# Reading a Nanobody Interface, One Substitution at a Time

The target is a DUF5858 domain-containing protein from an unclassified Marseillevirus, and the sequence shown may be one domain of it. The binder is a nanobody, a single antibody domain that meets its target mainly through three loops, CDR1, CDR2 and CDR3. Residues are numbered sequentially along each chain, not by an antibody scheme.

Target: MFRVTQNIHFHLPDSDITIPFVFTKKEEVQEFCKFCDALFEDSEYVFEWEEESSGNVFSLNADVDTLVITVHNKTGLSVEWRLDVSRSVKRSFKGAKNNISKFLE

Starting design: QVQLQESGGGLVQAGGSLRLSCAASGGSPIFLKMAWFRQAPGKAREFAAGITYASRKTDYEDSVKGRFTISRDNAKNTMYLQMNSLKPEDTAVYYCAASSSPVGSGRLKEEDYDYWGKGTQVTVSS

Modelled complex:
């Protein structure tokens, strides 16, 4: 059974948050890595996947200077974080990509 | 068995408007990407518009940009295409398509959509 969790920690001015990204398919890990590369290159990119156990849909939407993270539950309610694409945000995703890419070998 | 059903097609004069709907049968998976394709007489089926589930990021073929608006209602598992300023060149069978696979940016290829409707005819008279 394939299951990979990457806890990504974000340091925000008012609070720190940690978001667990859970992948149960290799294609999800592949797309996450493509998202990370786009983020590092300041390119626009959207990556969405359904987290199997919860049924929640996660969305990572990079738009040049802004990263929008959305978690959308089964009932249609959603939570959204809007982050500036800082060096710190890129570092967090670089660490996550480095950890997770070994599961593609 | 998952079924997609289009509605709202018909005959309209150039300059007119139509609104297409696509509803999924009960028990359908979450469709992370949905799209409208169209096939004009004697031509290959081509992408017209697409939309993601959570971010609702839209993608339009250049020939329809500014005239067509794709939207979806995730609670009703329904997608819509508002078509304004219709031209005779928009005459085609319009197909609803969906994918439950993880989505990255970019336009999915026709073969990446696993679920298809039977199509609805749109005819724009001059």
């Amino acid at each position: 059974m394939f299951r990979v969790t990457q806890n990504i920690h974000f340091h925000l001015p008012d609070s720190d948050i940690t978001i667990p990204f859970v992948f149960t398919k290799k294609e999800e890990v592949q797309e996450f890595c493509k998202f990370c590369d786009a983020l590092f290159e300041d390119s626009e990119y959207v990556f969405e996947w359904e987290e199997e156990s919860s049924g929640n849909v996660f969305s990572l939407n990079a738009d040049v200077d802004t990263l929008v993270i959305t978690v959308h539950n089964k009932t249609g309610l959603s939570v959204e974080w809007r982050l500036d694409v800082s060096r710190s945000v890129k570092r967090s995703f670089k660490g996550a990509k480095n950890n997770i890419s070994k599961f593609l070998e | 068995q998952v079924q997609l059903q289009e509605s709202g097609g018909g005959l309209v004069q150039a300059g007119g408007s139509l609104r297409l709907s696509c509803a999924a049968s009960g028990g359908s998976p979450i469709f992370l990407k949905m799209a409208w394709f169209r096939q004009a007489p004697g031509k290959a089926r081509e992408f017209a518009a697409g939309i993601t589930y959570a971010s609702r990021k839209t993608d339009y073929e250049d020939s329809v940009k500014g005239r067509f608006t794709i939207s979806r209602d995730n609670a009703k598992n329904t997608m819509y295409l508002q078509m304004n300023s219709l031209k005779p060149e928009d005459t085609a069978v319009y197909y609803c398509a969906a994918s439950s696979s993880p989505v990255g940016s970019g336009r999915l290829k026709e073969e990446d959509y696993d679920y298809w409707g039977k199509g609805t005819q749109v005819t724009v008279s001059s």

Every structure and every binding outcome here is computed, not measured, so each is best read as a prediction.

In the model, the nanobody sits against strands of the target that include Y45 to E50, V57 and H72, with the target's helical E27 and E28 at one edge. This surface mixes greasy and aromatic residues with many negatively charged glutamates. From CDR1, the binder's I30 and L32 pack on target residues E50, W49 and V57. From CDR2, the backbones of Y53, A54 and S55 all hydrogen-bond to target E48, while Y53 also packs on V57 and H72. S55 adds a side-chain hydrogen bond to E48, and K57 lies against V46. From CDR3, P102 packs on E27 and E28, V103 pairs with E48 backbone to backbone, and S105 contacts Y45 and V46.

Each variant is compared with the parent, meaning the best design so far. A substitution is carried forward only when its variant becomes the new parent.

## 1. S to T at position 105

Q: Position 105 is in CDR3. Threonine keeps serine's hydroxyl and adds a methyl group. What does that do?

A: S to T at position 105 leaves predicted binding about unchanged, so the parent keeps serine. Serine packs on target Y45, pairs with V46 through its backbone, and hydrogen-bonds to V46's backbone through its side chain. Threonine keeps all three contacts, which probably explains the level result. Elsewhere, the binder's T52 gains a hydrogen bond to target E48, with no visible benefit.

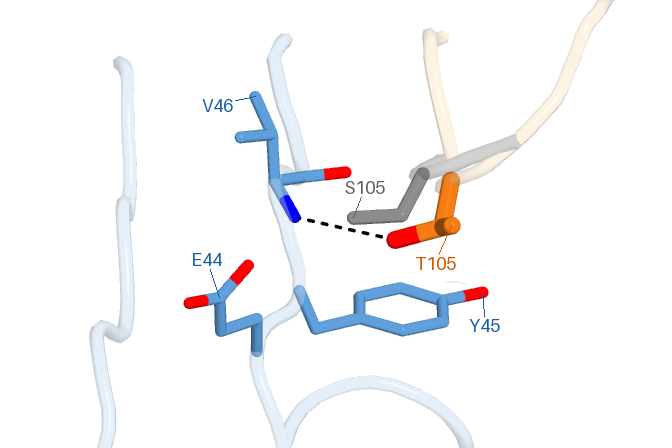
S to T at position 105, with the old side chain in gray, the new one in orange and target residues E44, Y45 and V46 in blue. Only one of the repeated predictions is pictured each time, with dashes for its possible hydrogen bonds; a bond that most other predictions lack is treated as absent in the text.

## 2. T to D at position 52

Q: Position 52 is in CDR2. Aspartate is close to threonine in size but carries a negative charge. Does this surface accept it?

A: T to D at position 52 is predicted to diminish binding, and the parent stays as it is. Threonine makes only slight contact with target E48. Aspartate puts a second negative charge close to that glutamate, and repulsion between the two is the likely cost.

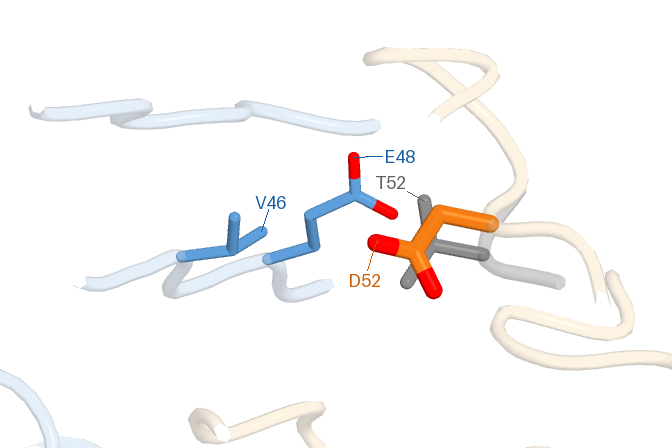
T to D at position 52, shown with target residues V46 and E48.

## 3. S to G at position 105

Q: Back in CDR3, glycine removes the side chain at position 105 altogether. What happens without it?

A: S to G at position 105 is predicted to boost binding, and this variant becomes the new parent. The serine side chain's packing on Y45 and its hydrogen bond to V46 both go. The backbone pairing with V46 stays, and the backbone gains a hydrogen bond to Y45. T52 also picks up a hydrogen bond to E48, though the same gain came without benefit in the threonine variant. One inference is that the backbone does the useful work here and a side chain is dispensable.

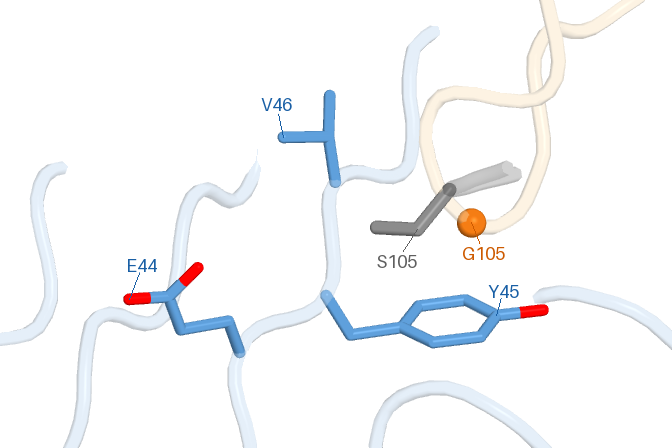
S to G at position 105, shown with target residues E44, Y45 and V46.

## 4. S to W at position 101

Q: Position 101 is in CDR3, near the target's helical edge. Can tryptophan, large and aromatic, find something to hold there?

A: S to W at position 101 makes little difference to predicted binding, and the parent keeps serine. The serine only grazes target E27, and the tryptophan settles into no lasting contact at all. Nearby, P102 gives up its packing on E27 while L32 gains packing on E48. Large size alone does not seem to create a contact here.

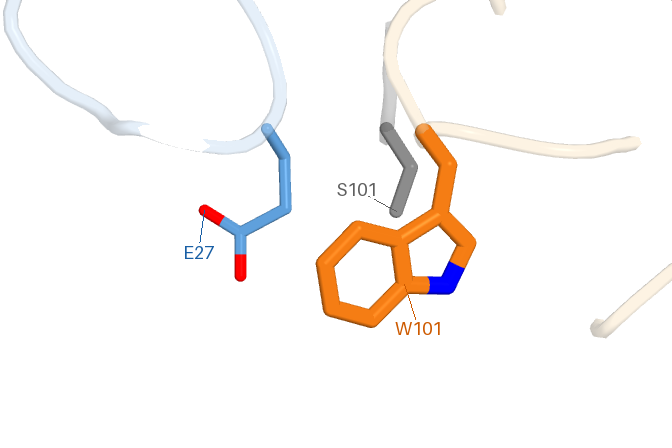
S to W at position 101, shown with target residue E27.

## 5. L to I at position 32

Q: Leucine and isoleucine have the same atoms in a different arrangement. Does the swap matter at position 32 in CDR1?

A: L to I at position 32 is computed to be unfavorable, so leucine stays in the parent. Leucine packs on W49 and V57 of the target. Isoleucine packs on both and also reaches E48 and E50, while the binder's P102 loses its packing on E28. On paper the new residue touches more, so the contacts do not account for the weaker prediction.

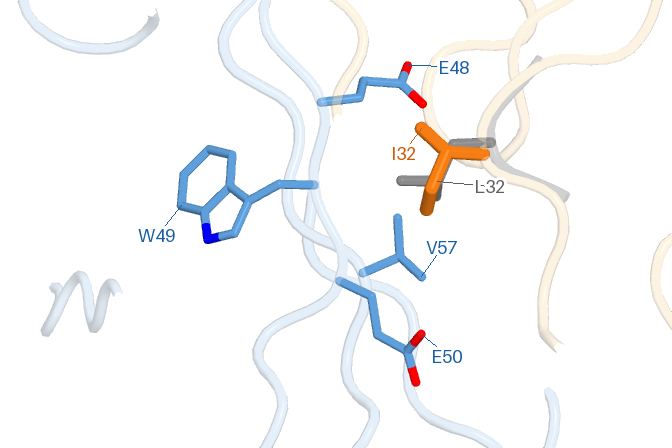
L to I at position 32, shown with target residues E48, W49, E50 and V57.

## 6. I to V at position 30

Q: Also in CDR1, valine is a slightly smaller greasy residue than isoleucine. Is the trimmed carbon missed at position 30?

A: I to V at position 30 is predicted to bind about as well as the parent, which keeps isoleucine. Isoleucine packs on target E50 and V57, whereas valine keeps only the E50 contact. Losing the touch on V57 seems to cost little, perhaps because the side chain remains nonpolar and similar in size.

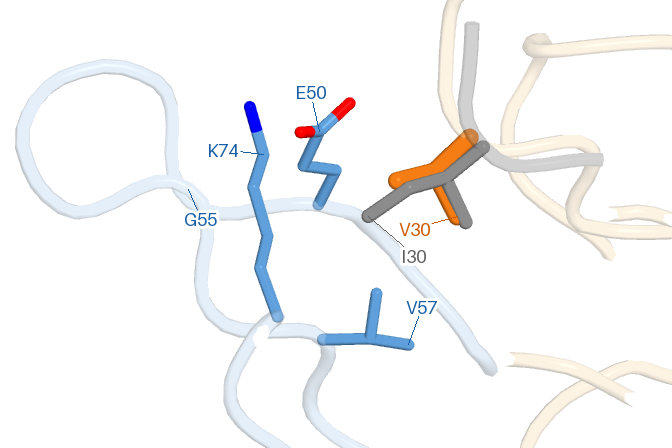
I to V at position 30, shown with target residues E50, G55, V57 and K74.

## 7. S to D at position 55

Q: Position 55 is in CDR2, beside target E48. How does a charged aspartate fare in place of serine?

A: S to D at position 55 is predicted to bind more weakly, and serine remains in the parent. Serine hydrogen-bonds to E48 through both its backbone and its side chain. Aspartate keeps the backbone bond, but its side chain turns to target N61, packing and hydrogen-bonding there. With two negative charges unlikely to sit comfortably together, the lost side-chain bond to E48 is a plausible cause.

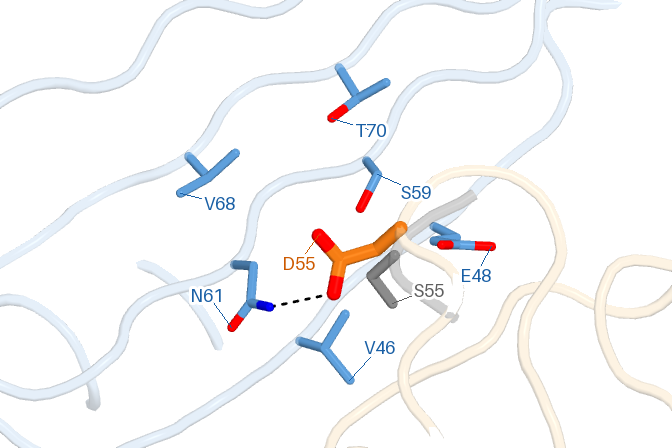
S to D at position 55, shown with target residues V46, E48, S59, N61, V68 and T70.

## 8. G to D at position 104

Q: Position 104 is in CDR3, next to target E31, Y45 and V46. What if glycine gains a short, negatively charged side chain?

A: G to D at position 104 is computed to be unfavorable, and the parent holds on to glycine. The glycine only brushes against its three target neighbors. Aspartate brings a negative charge close to E31, which is also negative, so repulsion probably contributes.

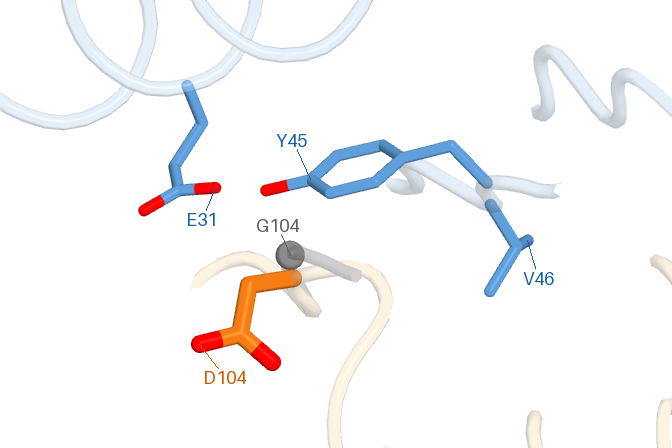
G to D at position 104, shown with target residues E31, Y45 and V46.

## 9. I to T at position 30

Q: Position 30 in CDR1 now goes from greasy to polar. Does threonine hold the same ground?

A: I to T at position 30 brings no clear change in predicted binding, and isoleucine stays. The packing on target E50 and V57 disappears, and a hydrogen bond to E50 takes its place. The polar contact may offset the lost greasy one. Together with the valine variant, this suggests that position 30 is tolerant.

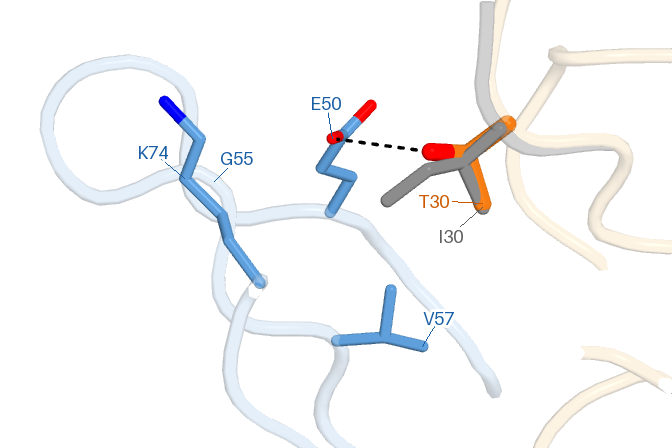
I to T at position 30, shown with target residues E50, G55, V57 and K74.

## 10. K to N at position 33

Q: Position 33 is in CDR1 but has no steady contact with the target. Can replacing a positive lysine with a neutral asparagine matter?

A: K to N at position 33 is predicted to bind more tightly, and it joins S to G at position 105 in the new parent. Asparagine does not touch the target either. Other contacts shift: L32 moves its packing from W49 to E48, and the backbone of G104 gains a hydrogen bond to E31. Against that, T52 and V103 each lose a hydrogen bond to E48. This mixed ledger does not explain the gain.

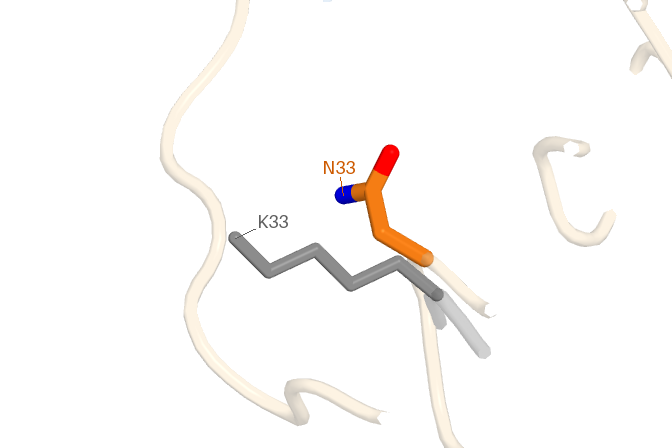
K to N at position 33, where no target residue is close enough to be drawn.

## 11. G to R at position 106

Q: Position 106, in CDR3, also starts without a steady target contact. What might a long, positively charged arginine do there?

A: G to R at position 106 is predicted to boost binding, and arginine is carried forward into the parent. It packs on target E44 and forms a salt bridge with it. The binder's K57 gives up its own salt bridge to E44, so one positive partner replaces another. T52 regains its hydrogen bond to E48 and packs on V46, while A54 packs on V57. Opposite charges meeting at E44 are a reasonable explanation for at least part of the gain.

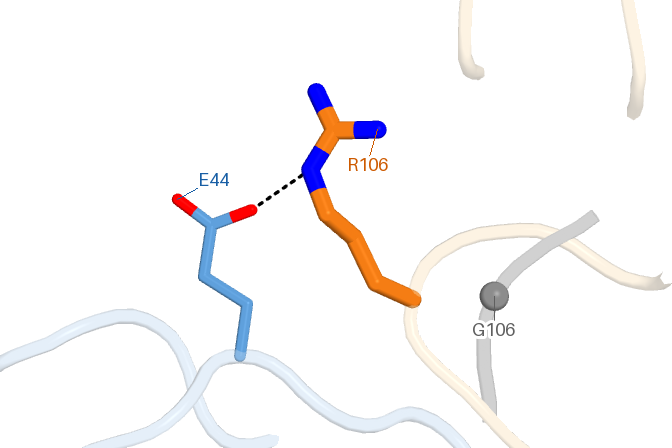
G to R at position 106, shown with target residue E44.

## 12. G to F at position 104

Q: Position 104 has rejected a small charged residue. Would a large aromatic one, with no charge, do better?

A: G to F at position 104 is predicted to diminish binding by a large margin, and glycine stays. In the parent, the glycine backbone hydrogen-bonds to target E31. Phenylalanine packs on E31 instead, and that bond is gone. L32 loses its packing on E48, and T52 loses both its packing on V46 and its hydrogen bond to E48. The ring's bulk is a likely cause of the disturbance.

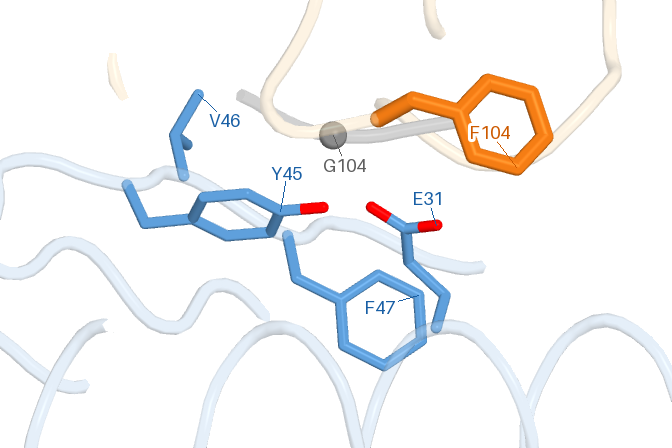
G to F at position 104, shown with target residues E31, Y45, V46 and F47.

## 13. L to T at position 32

Q: At position 32 in CDR1, threonine is smaller and more polar than leucine. Is the greasy side chain needed?

A: L to T at position 32 is predicted to bind about as tightly as the parent, which keeps leucine. Leucine packs on target E48 and W49, and threonine keeps only E48. P102 also trades its packing on W49 for packing on F47. The smaller contact might be expected to cost something, yet the prediction shows no clear loss, and the contacts do not say why isoleucine fared worse.

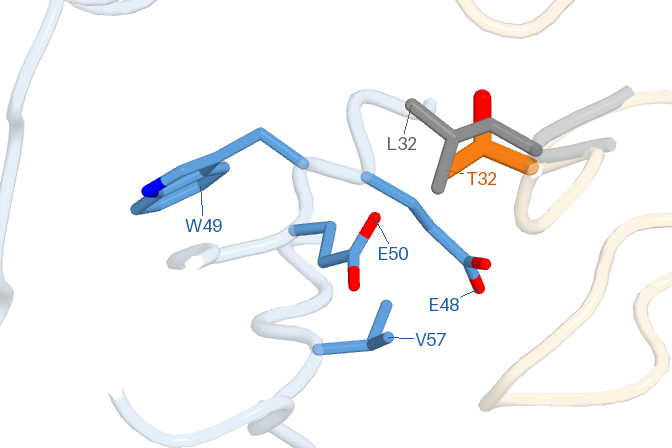
L to T at position 32, shown with target residues E48, W49, E50 and V57.

## 14. G to K at position 105

Q: The parent now has glycine at position 105 and arginine next door at 106. What does a lysine at 105 do?

A: G to K at position 105 is computed to be strongly unfavorable, and glycine remains. The backbone pairing with target V46 survives the change. The visible loss is next door, where R106 no longer packs on E44. Lysine's long, positive side chain may disturb its positive neighbor, but the contacts give only a partial explanation for so large a drop.

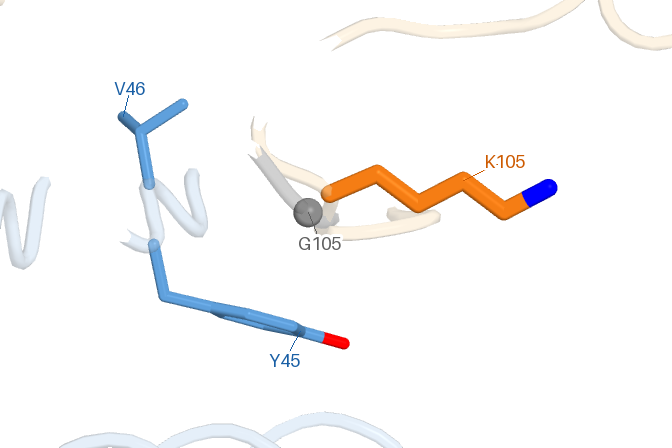
G to K at position 105, shown with target residues Y45 and V46.

## 15. A to T at position 54

Q: Position 54 is in the middle of CDR2's contact with the target. Is there room for threonine where alanine sits?

A: A to T at position 54 is predicted to bind far more weakly, and alanine stays. Alanine's backbone hydrogen-bonds to target E48, and its small side chain packs on V57 and H72. Threonine keeps the backbone bond and adds a side-chain one, but it loses V57. Its neighbor S55 loses both of its hydrogen bonds to E48, and P102 loses W49. A new salt bridge between the binder's R56 and target E80 does not make up for this. Threonine's extra size probably upsets a close fit.

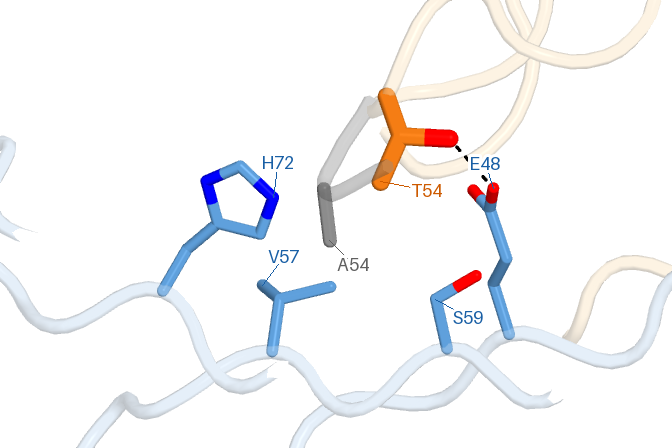
A to T at position 54, shown with target residues E48, V57, S59 and H72.

## 16. S to V at position 55

Q: Aspartate fell short at position 55. What about valine, which is uncharged and greasy?

A: S to V at position 55 is predicted to weaken binding, and the parent keeps serine. Serine's side chain hydrogen-bonds to target E48 and S59. Valine cannot form such bonds, and it packs on V46, E48 and N61 instead. The backbone bond to E48 holds, and V103 regains its pairing with E48, but Y53 loses its packing on H72. The lost polar contacts are the likeliest reason.

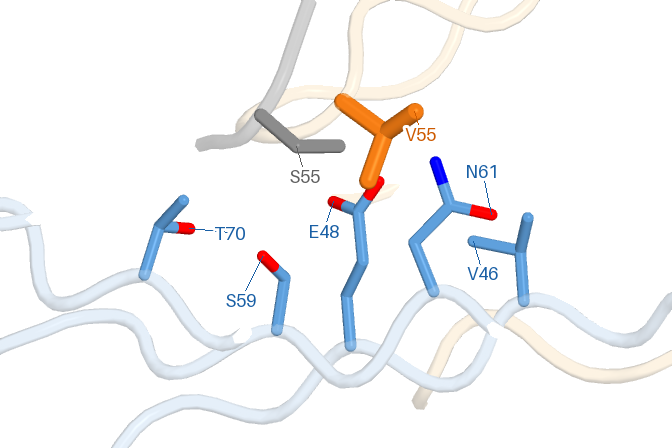
S to V at position 55, shown with target residues V46, E48, S59, N61 and T70.

## 17. G to M at position 104

Q: Methionine is long, flexible and uncharged. Can it fit at position 104, in CDR3?

A: G to M at position 104 is computed to be highly unfavorable, so glycine is retained. Methionine packs on target E31, and its backbone bonds to Y45 rather than E31. V103 gains contacts with V46 and E48, but T52 loses its contacts with those same two residues and A54 loses V57. As with phenylalanine, added bulk is a plausible culprit.

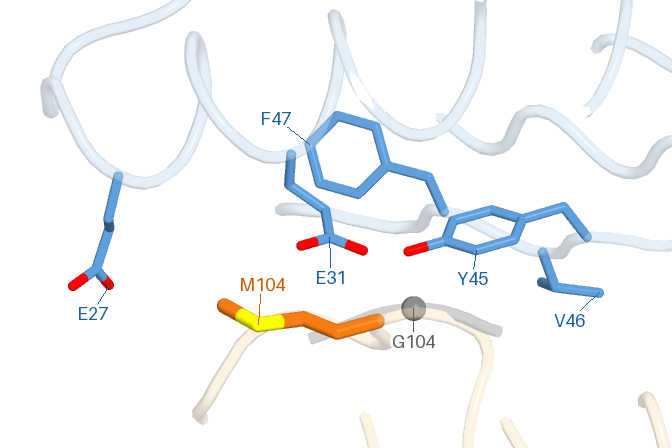
G to M at position 104, shown with target residues E27, E31, Y45, V46 and F47.

## 18. S to E at position 55

Q: Glutamate has a longer reach than aspartate and the same charge. Does the extra length help at position 55?

A: S to E at position 55 is predicted to bind more weakly than the parent, which still keeps serine. Glutamate holds the hydrogen bond to target S59, adds one to N61 and packs on several residues, but its side chain no longer hydrogen-bonds to E48. Like charge beside E48 probably works against it, despite the added contacts.

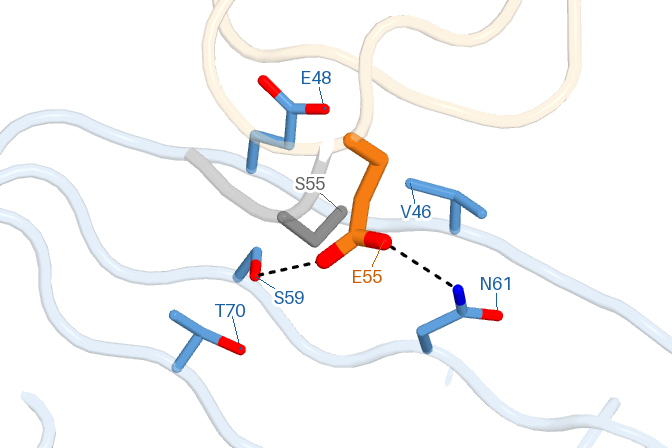
S to E at position 55, shown with target residues V46, E48, S59, N61 and T70.

## 19. Y to P at position 53

Q: Y53 in CDR2 is a large aromatic residue at the center of the interface. What if it becomes proline?

A: Y to P at position 53 is predicted to diminish binding severely, and tyrosine stays. Tyrosine packs on target V57 and H72, and its backbone hydrogen-bonds to E48. For the proline variant, the model does not settle on a trustworthy placement, so its contacts cannot be compared. Proline cannot replace tyrosine's broad aromatic surface, which may be part of the problem.

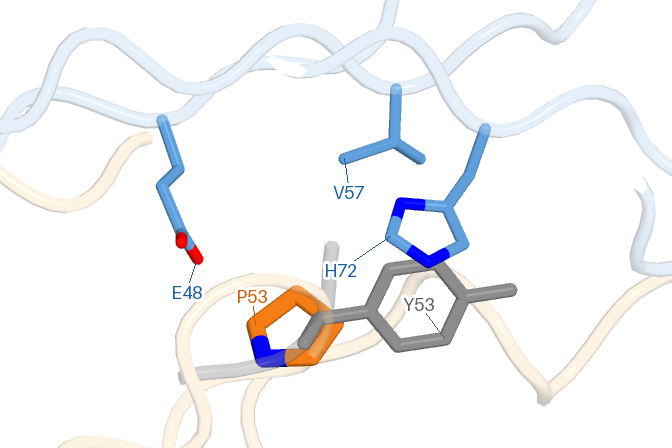
Y to P at position 53, shown with target residues E48, V57 and H72.

## The final design

The best design is the parent that emerges from the G to R substitution at position 106. It differs from the start by three substitutions: S to G at 105, K to N at 33 and G to R at 106. Together they are predicted to bind far more tightly than the starting design.

Final design: QVQLQESGGGLVQAGGSLRLSCAASGGSPIFLNMAWFRQAPGKAREFAAGITYASRKTDYEDSVKGRFTISRDNAKNTMYLQMNSLKPEDTAVYYCAASSSPVGGRRLKEEDYDYWGKGTQVTVSS

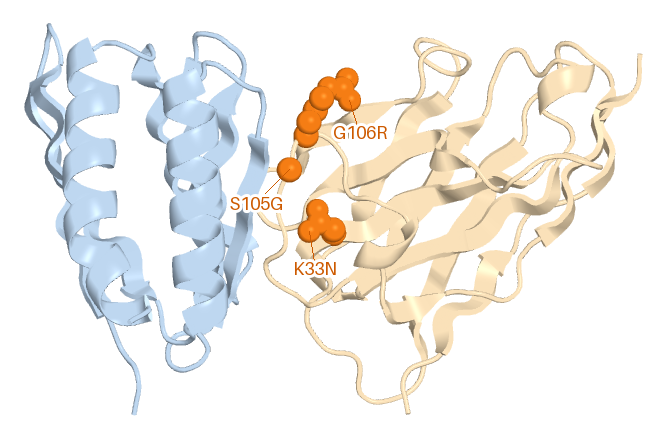
The whole final complex, with the target in pale blue, the binder in pale orange and the side chains that differ from the start as orange spheres.

## What this target wants from a binder

The predictions favor a CDR2 that lies close against target E48. Position 53 appears to want tyrosine's aromatic surface against V57 and H72, though proline is the only alternative tried. Position 54 favors a small alanine over threonine. Position 55 favors serine, which is small, polar and uncharged: aspartate, glutamate and valine all lose its side-chain bond to E48, and all are predicted to be worse.

In CDR3, position 104 favors glycine, since charged, aromatic and flexible side chains all do worse. Position 105 also favors glycine: serine and threonine rank alike below it or its parent, and lysine is much worse beside R106. Position 106 favors a positive side chain that can reach target E44.

CDR1 is less clear. Position 30 tolerates isoleucine, valine and threonine. Position 32 accepts leucine or threonine but not isoleucine, for no evident reason. Asparagine at 33 helps without touching the target, so its benefit is best taken as an observation, not a rule.

The main thing to avoid is negative charge near the target's glutamates, as the aspartates at 52, 55 and 104 and the glutamate at 55 suggest. Bulk beside the tightly packed backbone at 54 and 104 is the other. Extra contacts alone are a poor guide, because several variants gain them and are still predicted to bind more weakly.